Side-chain changes in a minibinder against an IclR-type helix-turn-helix protein

The starting design was a 66-residue minibinder that laid two helices against an HTH iclR-type domain-containing protein from Gammaproteobacteria.

Target sequence: MGKRRLAWQFLCLCHAREHDFSAEQVAQAVGMNSENARIFLALLNKAGRLERVWQGRGALSHRYRLLDASPLPLFKRKQPRKQPLVHQRIWNSVRILRMFTVAEVAATARASEITTRRYLRALERSRLLRVVNREEGRVLYRLNLDSGTEPPQVKPGGVYVPSRQQLYPYREEL

Starting binder: SREERIVELKAMIATYDKKISINQGMLKSMKASGDYKQSTFDATDQSAFINMVRFHKAEVELEALQ

A model of the two together, with the target as the first chain:
Amino acid sequence: MGKRRLAWQFLCLCHAREHDFSAEQVAQAVGMNSENARIFLALLNKAGRLERVWQGRGALSHRYRLLDASPLPLFKRKQPRKQPLVHQRIWNSVRILRMFTVAEVAATARASEITTRRYLRALERSRLLRVVNREEGRVLYRLNLDSGTEPPQVKPGGVYVPSRQQLYPYREEL
Amino acid sequence: SREERIVELKAMIATYDKKISINQGMLKSMKASGDYKQSTFDATDQSAFINMVRFHKAEVELEALQ
């Protein structure tokens, strides 16, 4: 959402300069499609962040001013915030279960087995999980390192643990 | 050069800031007097908008270079 971030910056400039604006002006200022600019301003207006200072007529667009330039709750709503990311759900399940199979974590986290298997494998390759037992088509894992509520992040060559600000490289050799 | 562009952008931002202030002063004067043509007000308002867009784009570019 780079365009909406730029649009918000422009609106904050307008606020500082006590200047109203239309959706077309916002679109022109940041290189945004006019329809997308109208949708964005409508969302801000519904959130109580805009005041309509002139009502549009026919082809003439509404004009608004920004009432409050404080950080955007609306961007938080457009960011992925309604449902935790799949890795957060998987990590939450791992911390609760402590010892688990792919199927158990997938069910608890409401995630696909494919996604769950990939993530758990990455955690095991970085030694955040340990394999306790292997059966045909089934692996039993144990949590080795409980790094807290923030999920470890899969990166090139390993897993980054935000709470420790440390990359745990994949073990060498397979 | 990057340093030359940074100096140039800072000068542009200062220039546009001044132009916006002049545009806004003219608009406020027209509103206070009540004696103005709508066409003059609209042209001044459009100039303010154009200068604000230029200011914004210069600020975004400067931020990306620093």
């Amino acid at each position: 959402m780079g365009k909406r971030r730029l649009a918000w910056q422009f609106l904050c400039l307008c606020h500082a300069r006590e200047h109203d604006f239309s959706a077309e002006q916002v679109a022109q200022a940041v290189g945004m499609n006019s329809e997308n600019a109208r949708i964005f301003l409508a969302l801000l207006n519904k959130a109580g962040r805009l005041e309509r200072v002139w009502q549009g007529r026919g082809a003439l667009s509404h004009r608004y001013r920004l009432l409050d330039a404080s950080p955007l709750p609306l961007f938080k709503r457009k960011q992925p915030r309604k449902q935790p990311l799949v890795h957060q759900r998987i990590w939450n399940s791992v911390r609760i279960l402590r010892m688990f199979t792919v199927a158990e974590v997938a069910a608890t986290a409401r995630a696909s087995e494919i996604t769950t298997r990939r993530y758990l494998r990455a955690l095991e390759r970085s030694r955040l999980l340990r394999v306790v037992n292997r059966e045909e088509g089934r692996v039993l894992y144990r949590l080795n390192l409980d790094s807290g509520t923030e999920p470890p992040q899969v990166k090139p060559g390993g897993v980054y643990v935000p709470s420790r600000q440390q990359l745990y490289p994949y073990r060498e050799e397979l | 050069s990057r340093e030359e562009r940074i100096v140039e952008l800072k000068a542009m931002i200062a220039t546009y800031d001044k132009k916006i202030s002049i545009n806004q002063g003219m608009l406020k004067s027209m509103k206070a007097s009540g004696d103005y043509k709508q066409s003059t007000f609209d042209a001044t308002d459009q100039s303010a908008f154009i200068n604000m867009v230029r200011f914004h784009k210069a600020e975004v570019e400067l931020e990306a270079l620093q």

The binder's second helix made most of the contacts: Phe49, Met52, Val53, Phe55, His56 and Val60 covered a largely hydrophobic patch around target Leu6, Phe10, Leu13 and Ala29. From the first helix, Asp17 formed a salt bridge with target Arg17. All structures and outcomes here were predicted computationally, and none was tested experimentally.

1. The first design carried Q24E/D45E. Binder Gln24 had only grazed target Arg17 and Glu18, while Asp45 hydrogen-bonded to target His19. It came out far ahead in the prediction and became the current lead. Glu24 formed a salt bridge with target Arg17 and took over the His19 hydrogen bond, leaving Glu45 without a steady partner. The pose shifted, bringing the first helix against target Ser112, Ile114 and Arg118. The new charge pair plausibly helped, though neither mutation was tested alone.

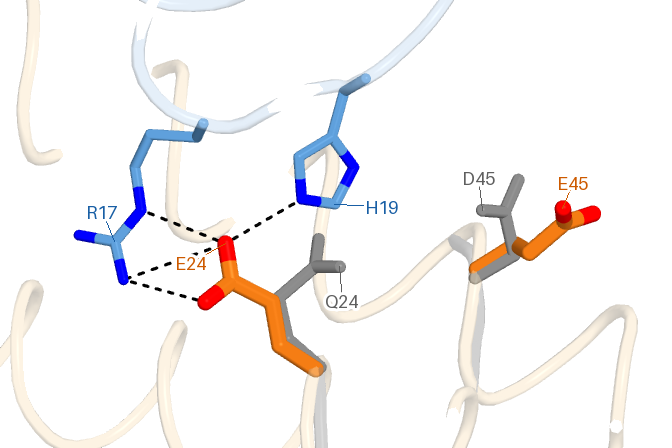
Q24E/D45E by target Arg17 and His19, with the old binder overlaid on the new pose, old side chains gray, new ones orange and target residues blue. These views use one predicted model apiece and draw its polar contacts as dashes; some don't hold up in repeat predictions, and the text doesn't count them.

2. V7A/A48Y changed binder Val7, which had no stable contact, and Ala48, which brushed target His19. The prediction put it far behind the lead. No reliable pose emerged, so contacts could not explain why.

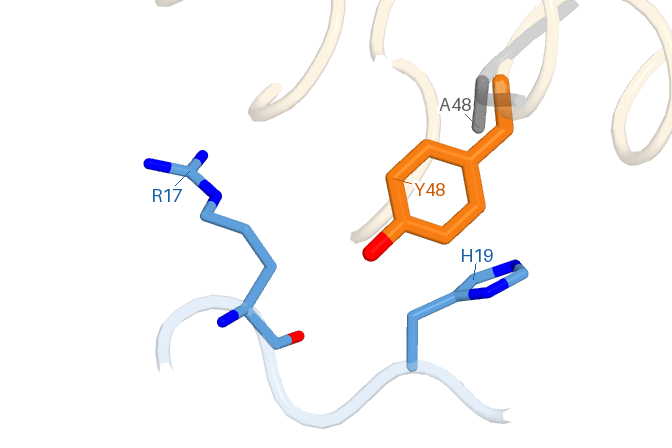
A48Y beside target Arg17 and His19.

3. In Q46K/E59K, lysines replaced binder Gln46, which had no steady partner, and Glu59, which hydrogen-bonded to target Ser112 and Thr115. This design came out behind. Neither lysine engaged the target, and the first helix lost target Ser112, Ile114 and Arg118. Losing the glutamate, or adding positive charge against an arginine-rich target, may have hurt.

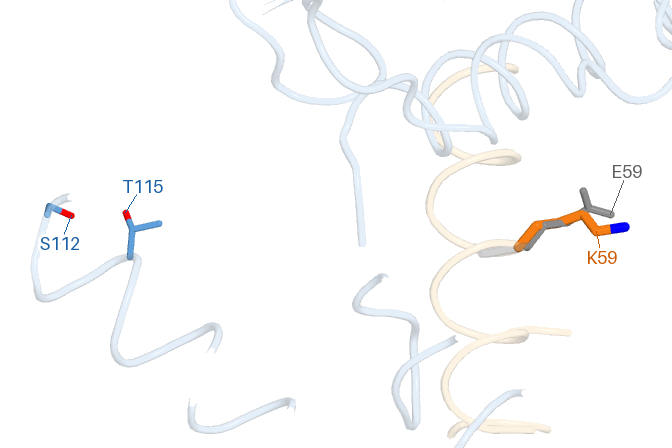
E59K with target Ser112 and Thr115.

4. Q46K/A48Y recombined two earlier mutations, at the uninvolved binder Gln46 and at Ala48 on the edge of target His19. It fell far behind in the prediction. Again the binder could not be placed with confidence, leaving the cause open.

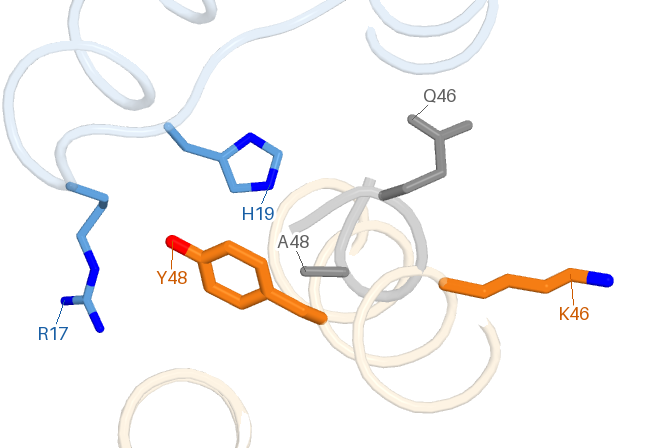
Q46K/A48Y shown with target Arg17 and His19.

5. Next came S21T/E59W. Binder Ser21 had hydrogen-bonded to target Arg17, and Glu59 to target Ser112 and Thr115. The result was about level with the lead, which was retained. Thr21 kept a hydroxyl and its hydrogen bond, Trp59 found no lasting contact, and the shifted pose gave up target Ser112, Ile114 and Arg118. That second patch therefore seemed dispensable.

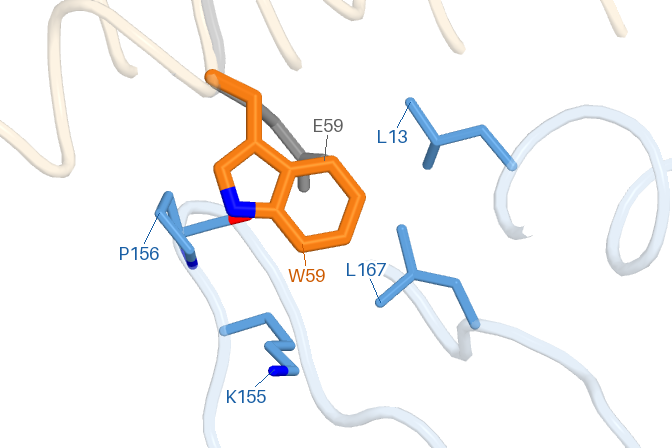
E59W with target Leu13, Lys155, Pro156 and Leu167, the old binder overlaid on the new pose.

6. V53T/H56I altered binder Val53, which rested on target Phe10 and Ala29, and His56, which lay against target Gln9 and Phe10 and hydrogen-bonded to the Leu6 backbone. The pair came out far behind. There was no trustworthy pose to inspect, although a hydroxyl at position 53 may have suited its nonpolar surroundings poorly.

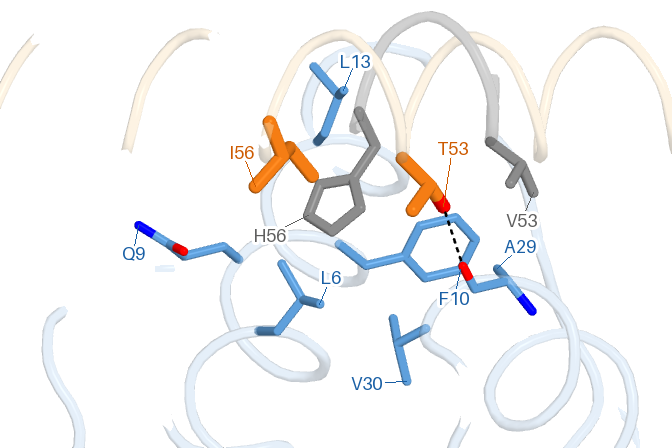
V53T/H56I among target Leu6, Gln9, Phe10, Leu13, Ala29 and Val30.

7. D17Q/E63K replaced two binder acids. Asp17 had paired with target Arg17 and Arg118 and touched Ile114, while binder Glu63 paired with target Arg89. In the prediction it landed far behind. Its pose was uncertain, but neutralizing one acid and reversing the other probably weakened the charge match with those arginines.

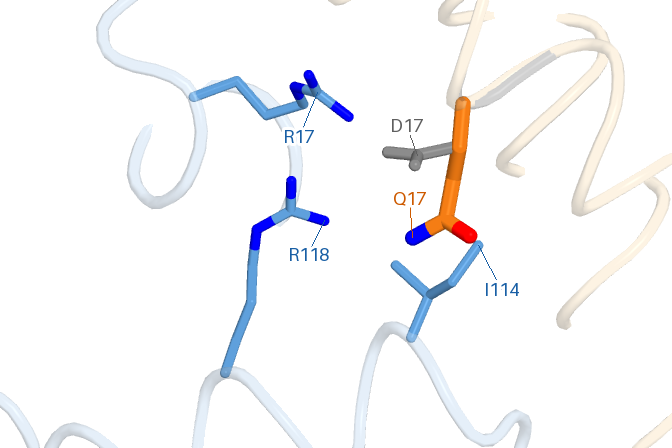
D17Q with target Arg17, Ile114 and Arg118, the variant overlaid on the earlier pose.

8. With F49Q/E63D, the changes fell on binder Phe49, packed against target Phe10, Gln25 and Gln28, and on Glu63, the partner of target Arg89. This too came out far behind. Asp63 preserved the salt bridge, whereas Gln49 hydrogen-bonded to target Gln25 but left Phe10. Lost aromatic packing was the likelier cause, despite new contacts from binder Val53 and His56.

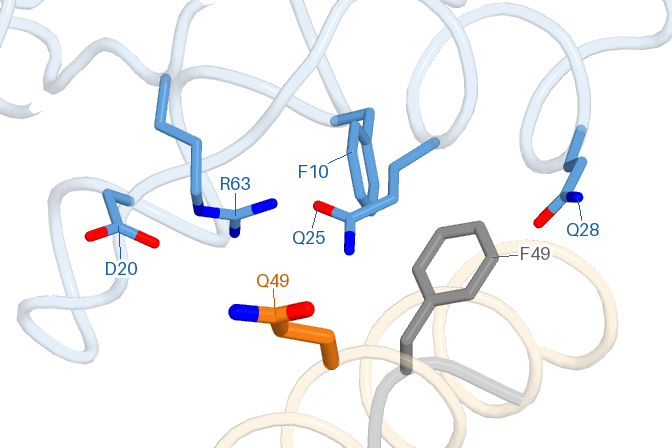
F49Q with target Phe10, Asp20, Gln25, Gln28 and Arg63.

9. F49Y/Q66G added a hydroxyl to the same binder ring and removed the side chain of terminal Gln66, which had packed and hydrogen-bonded with target Arg110. The design finished far behind the lead. Tyr49 kept target Phe10 and bonded to the Gln25 backbone, but no longer packed against Gln28. Gly66 made no steady contact, and binder Asp17 lost target Arg118. Either mutation could have been responsible.

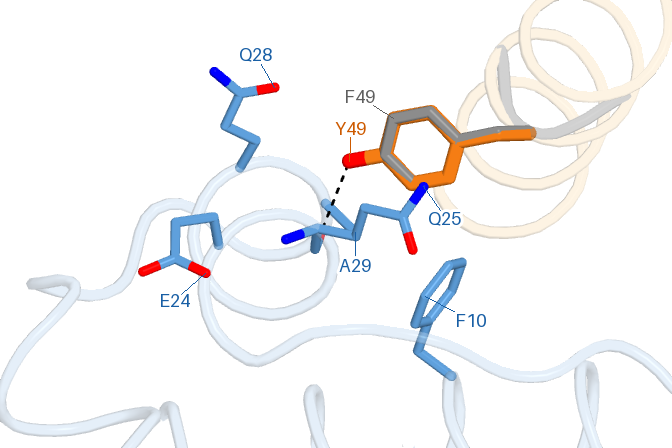
F49Y with target Phe10, Gln25, Gln28 and Ala29, the old binder overlaid on the new pose.

10. S21Q/V53S exchanged binder Ser21, hydrogen-bonded to target Arg17, and Val53, seated on target Phe10 and Ala29. The prediction placed it far behind. No dependable pose was found; a small polar serine would be expected to cover that hydrophobic spot poorly, but Gln21 may also have contributed.

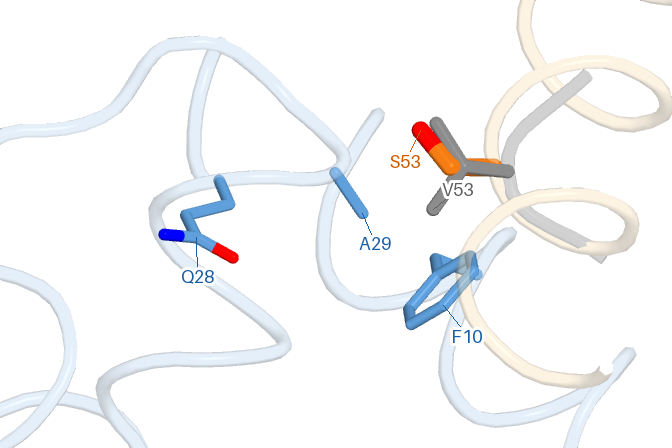
V53S with target Phe10, Gln28 and Ala29.

11. D17N/F49Y revisited binder Asp17, which bridged target Arg17 and Arg118, and Phe49, against target Phe10, Gln25 and Gln28. It came out behind. Asn17 kept only a hydrogen bond to target Arg17, Tyr49 sat as in design 9, and contacts with target Ser112 and Ile114 were lost. Both Tyr49 designs trailed, hinting that phenylalanine fitted better, though each carried another mutation.

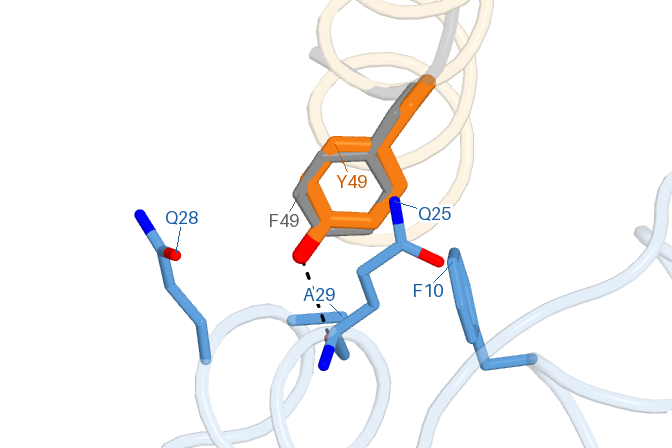
F49Y beside target Phe10, Gln25, Gln28 and Ala29.

12. E24D/V53T shortened binder Glu24, the partner of target Arg17 and His19, and added polarity at Val53, over target Phe10 and Ala29. This one ended behind in the prediction. Asp24 held both partners, but Thr53 kept only target Ala29, and the first helix left the Ser112 patch. This again suggested a nonpolar preference at position 53, without isolating it.

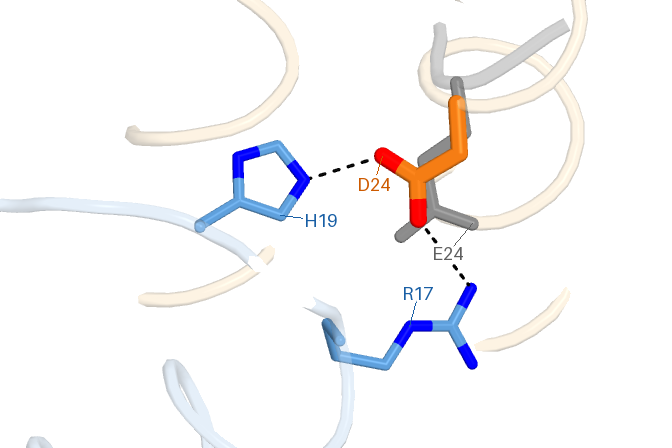
E24D with target Arg17 and His19.

13. A48Y/H56I combined changes at binder Ala48, barely reaching target His19, and His56, which contacted target Leu6, Gln9 and Phe10. It came out far ahead in the prediction and became the current lead, with Q24E/D45E retained. In a different pose, Tyr48 packed against target His19 and Ile56 against target Gln9, Phe10 and Leu13, while binder Glu45 now paired with target Arg63. Better hydrophobic coverage was a plausible reason. Both mutations had appeared in designs that trailed badly, so they may have needed each other, or their earlier companions may have masked a benefit.

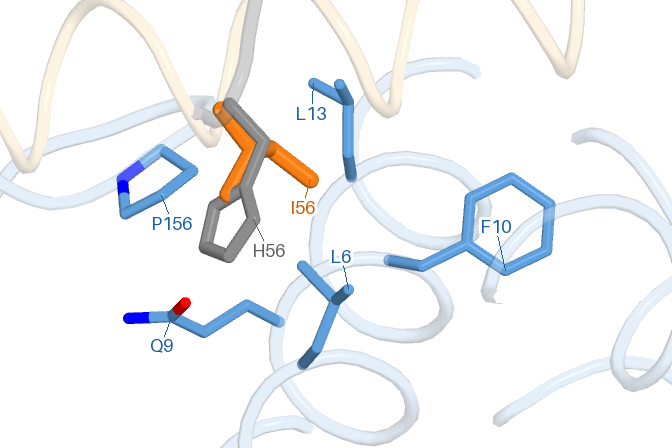
H56I with target Leu6, Gln9, Phe10, Leu13 and Pro156, the old binder overlaid on the new pose.

14. On that lead, K10Q/I56F changed binder Lys10, which lacked a steady contact, and Ile56, against target Gln9, Phe10 and Leu13. It dropped far behind. Gln10 stayed uninvolved, and Phe56 additionally reached target Leu6 and Val30. However, the pose shifted, and binder Glu45 lost target Gln25 and Arg63, albeit also escaping the like-charged Asp20. The larger ring may have pushed the helix out of position despite touching more of the target.

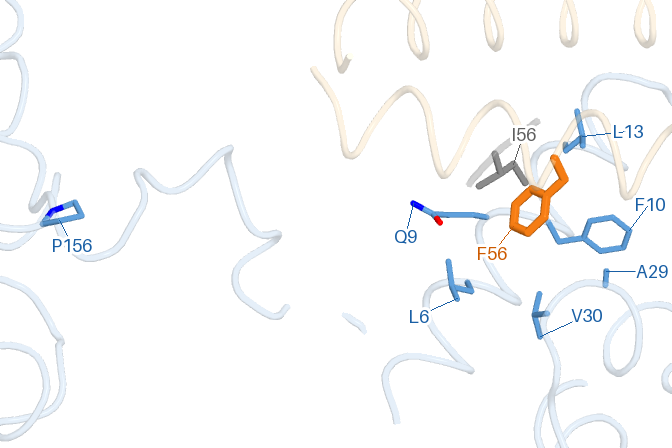
I56F among target Leu6, Gln9, Phe10, Leu13 and Val30.

15. K18S/F55L involved binder Lys18, without a stable partner, and Phe55, now only skimming target Leu13 and Gly157. The prediction was essentially unchanged, and the lead stood. Ser18 made no steady contact and Leu55 just brushed target Leu13, suggesting that both positions were peripheral.

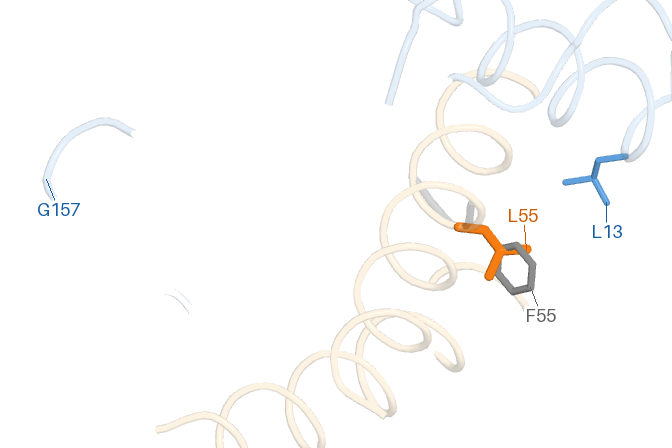
F55L near target Leu13 and Gly157.

16. V53I/E59S enlarged binder Val53, now on target Leu6, Phe10 and Ala29, and shortened Glu59, which grazed target Lys155, Pro156 and Tyr170. It came out roughly even and was not carried forward. Ile53 kept the same partners and Ser59 had none, while a shift in pose separated binder Phe49 from target Cys14 and binder Lys57 from target Leu6. Position 53 apparently tolerated a little more nonpolar bulk.

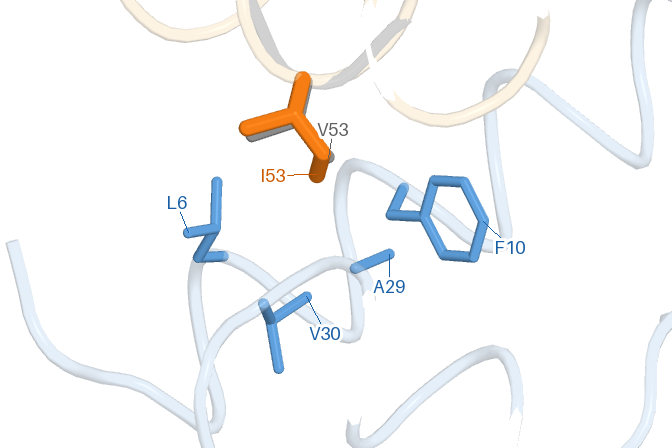
V53I with target Leu6, Phe10, Ala29 and Val30, the old binder overlaid on the new pose.

The best overall was design 13, carrying Q24E/D45E/A48Y/H56I. It came out far ahead of the start, with a confidently predicted interface.

Final binder: SREERIVELKAMIATYDKKISINEGMLKSMKASGDYKQSTFDATEQSYFINMVRFIKAEVELEALQ

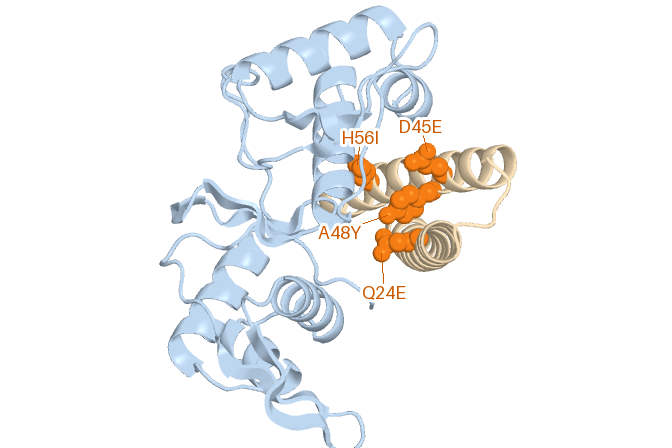
The final complex, with the target pale blue, the binder pale orange and side chains that differ from the start as orange spheres.

Against this target, the predictions favored a hydrophobic face on the binder's second helix, covering target Leu6, Phe10, Leu13 and Ala29. That meant phenylalanine at 49, the unvaried methionine at 52, valine or isoleucine at 53, and isoleucine at 56, the last together with Tyr48 against target His19. Around this core they favored acids facing arginines: binder Glu24 with target Arg17, and binder Glu45 with target Arg63. Binder positions 18, 55 and 59 appeared tolerant in the final pose. The predictions went against designs with polar groups at 49 or 53, phenylalanine at 56, or lysines replacing interface acids, although mutations always came in pairs, so each individual preference remains an inference.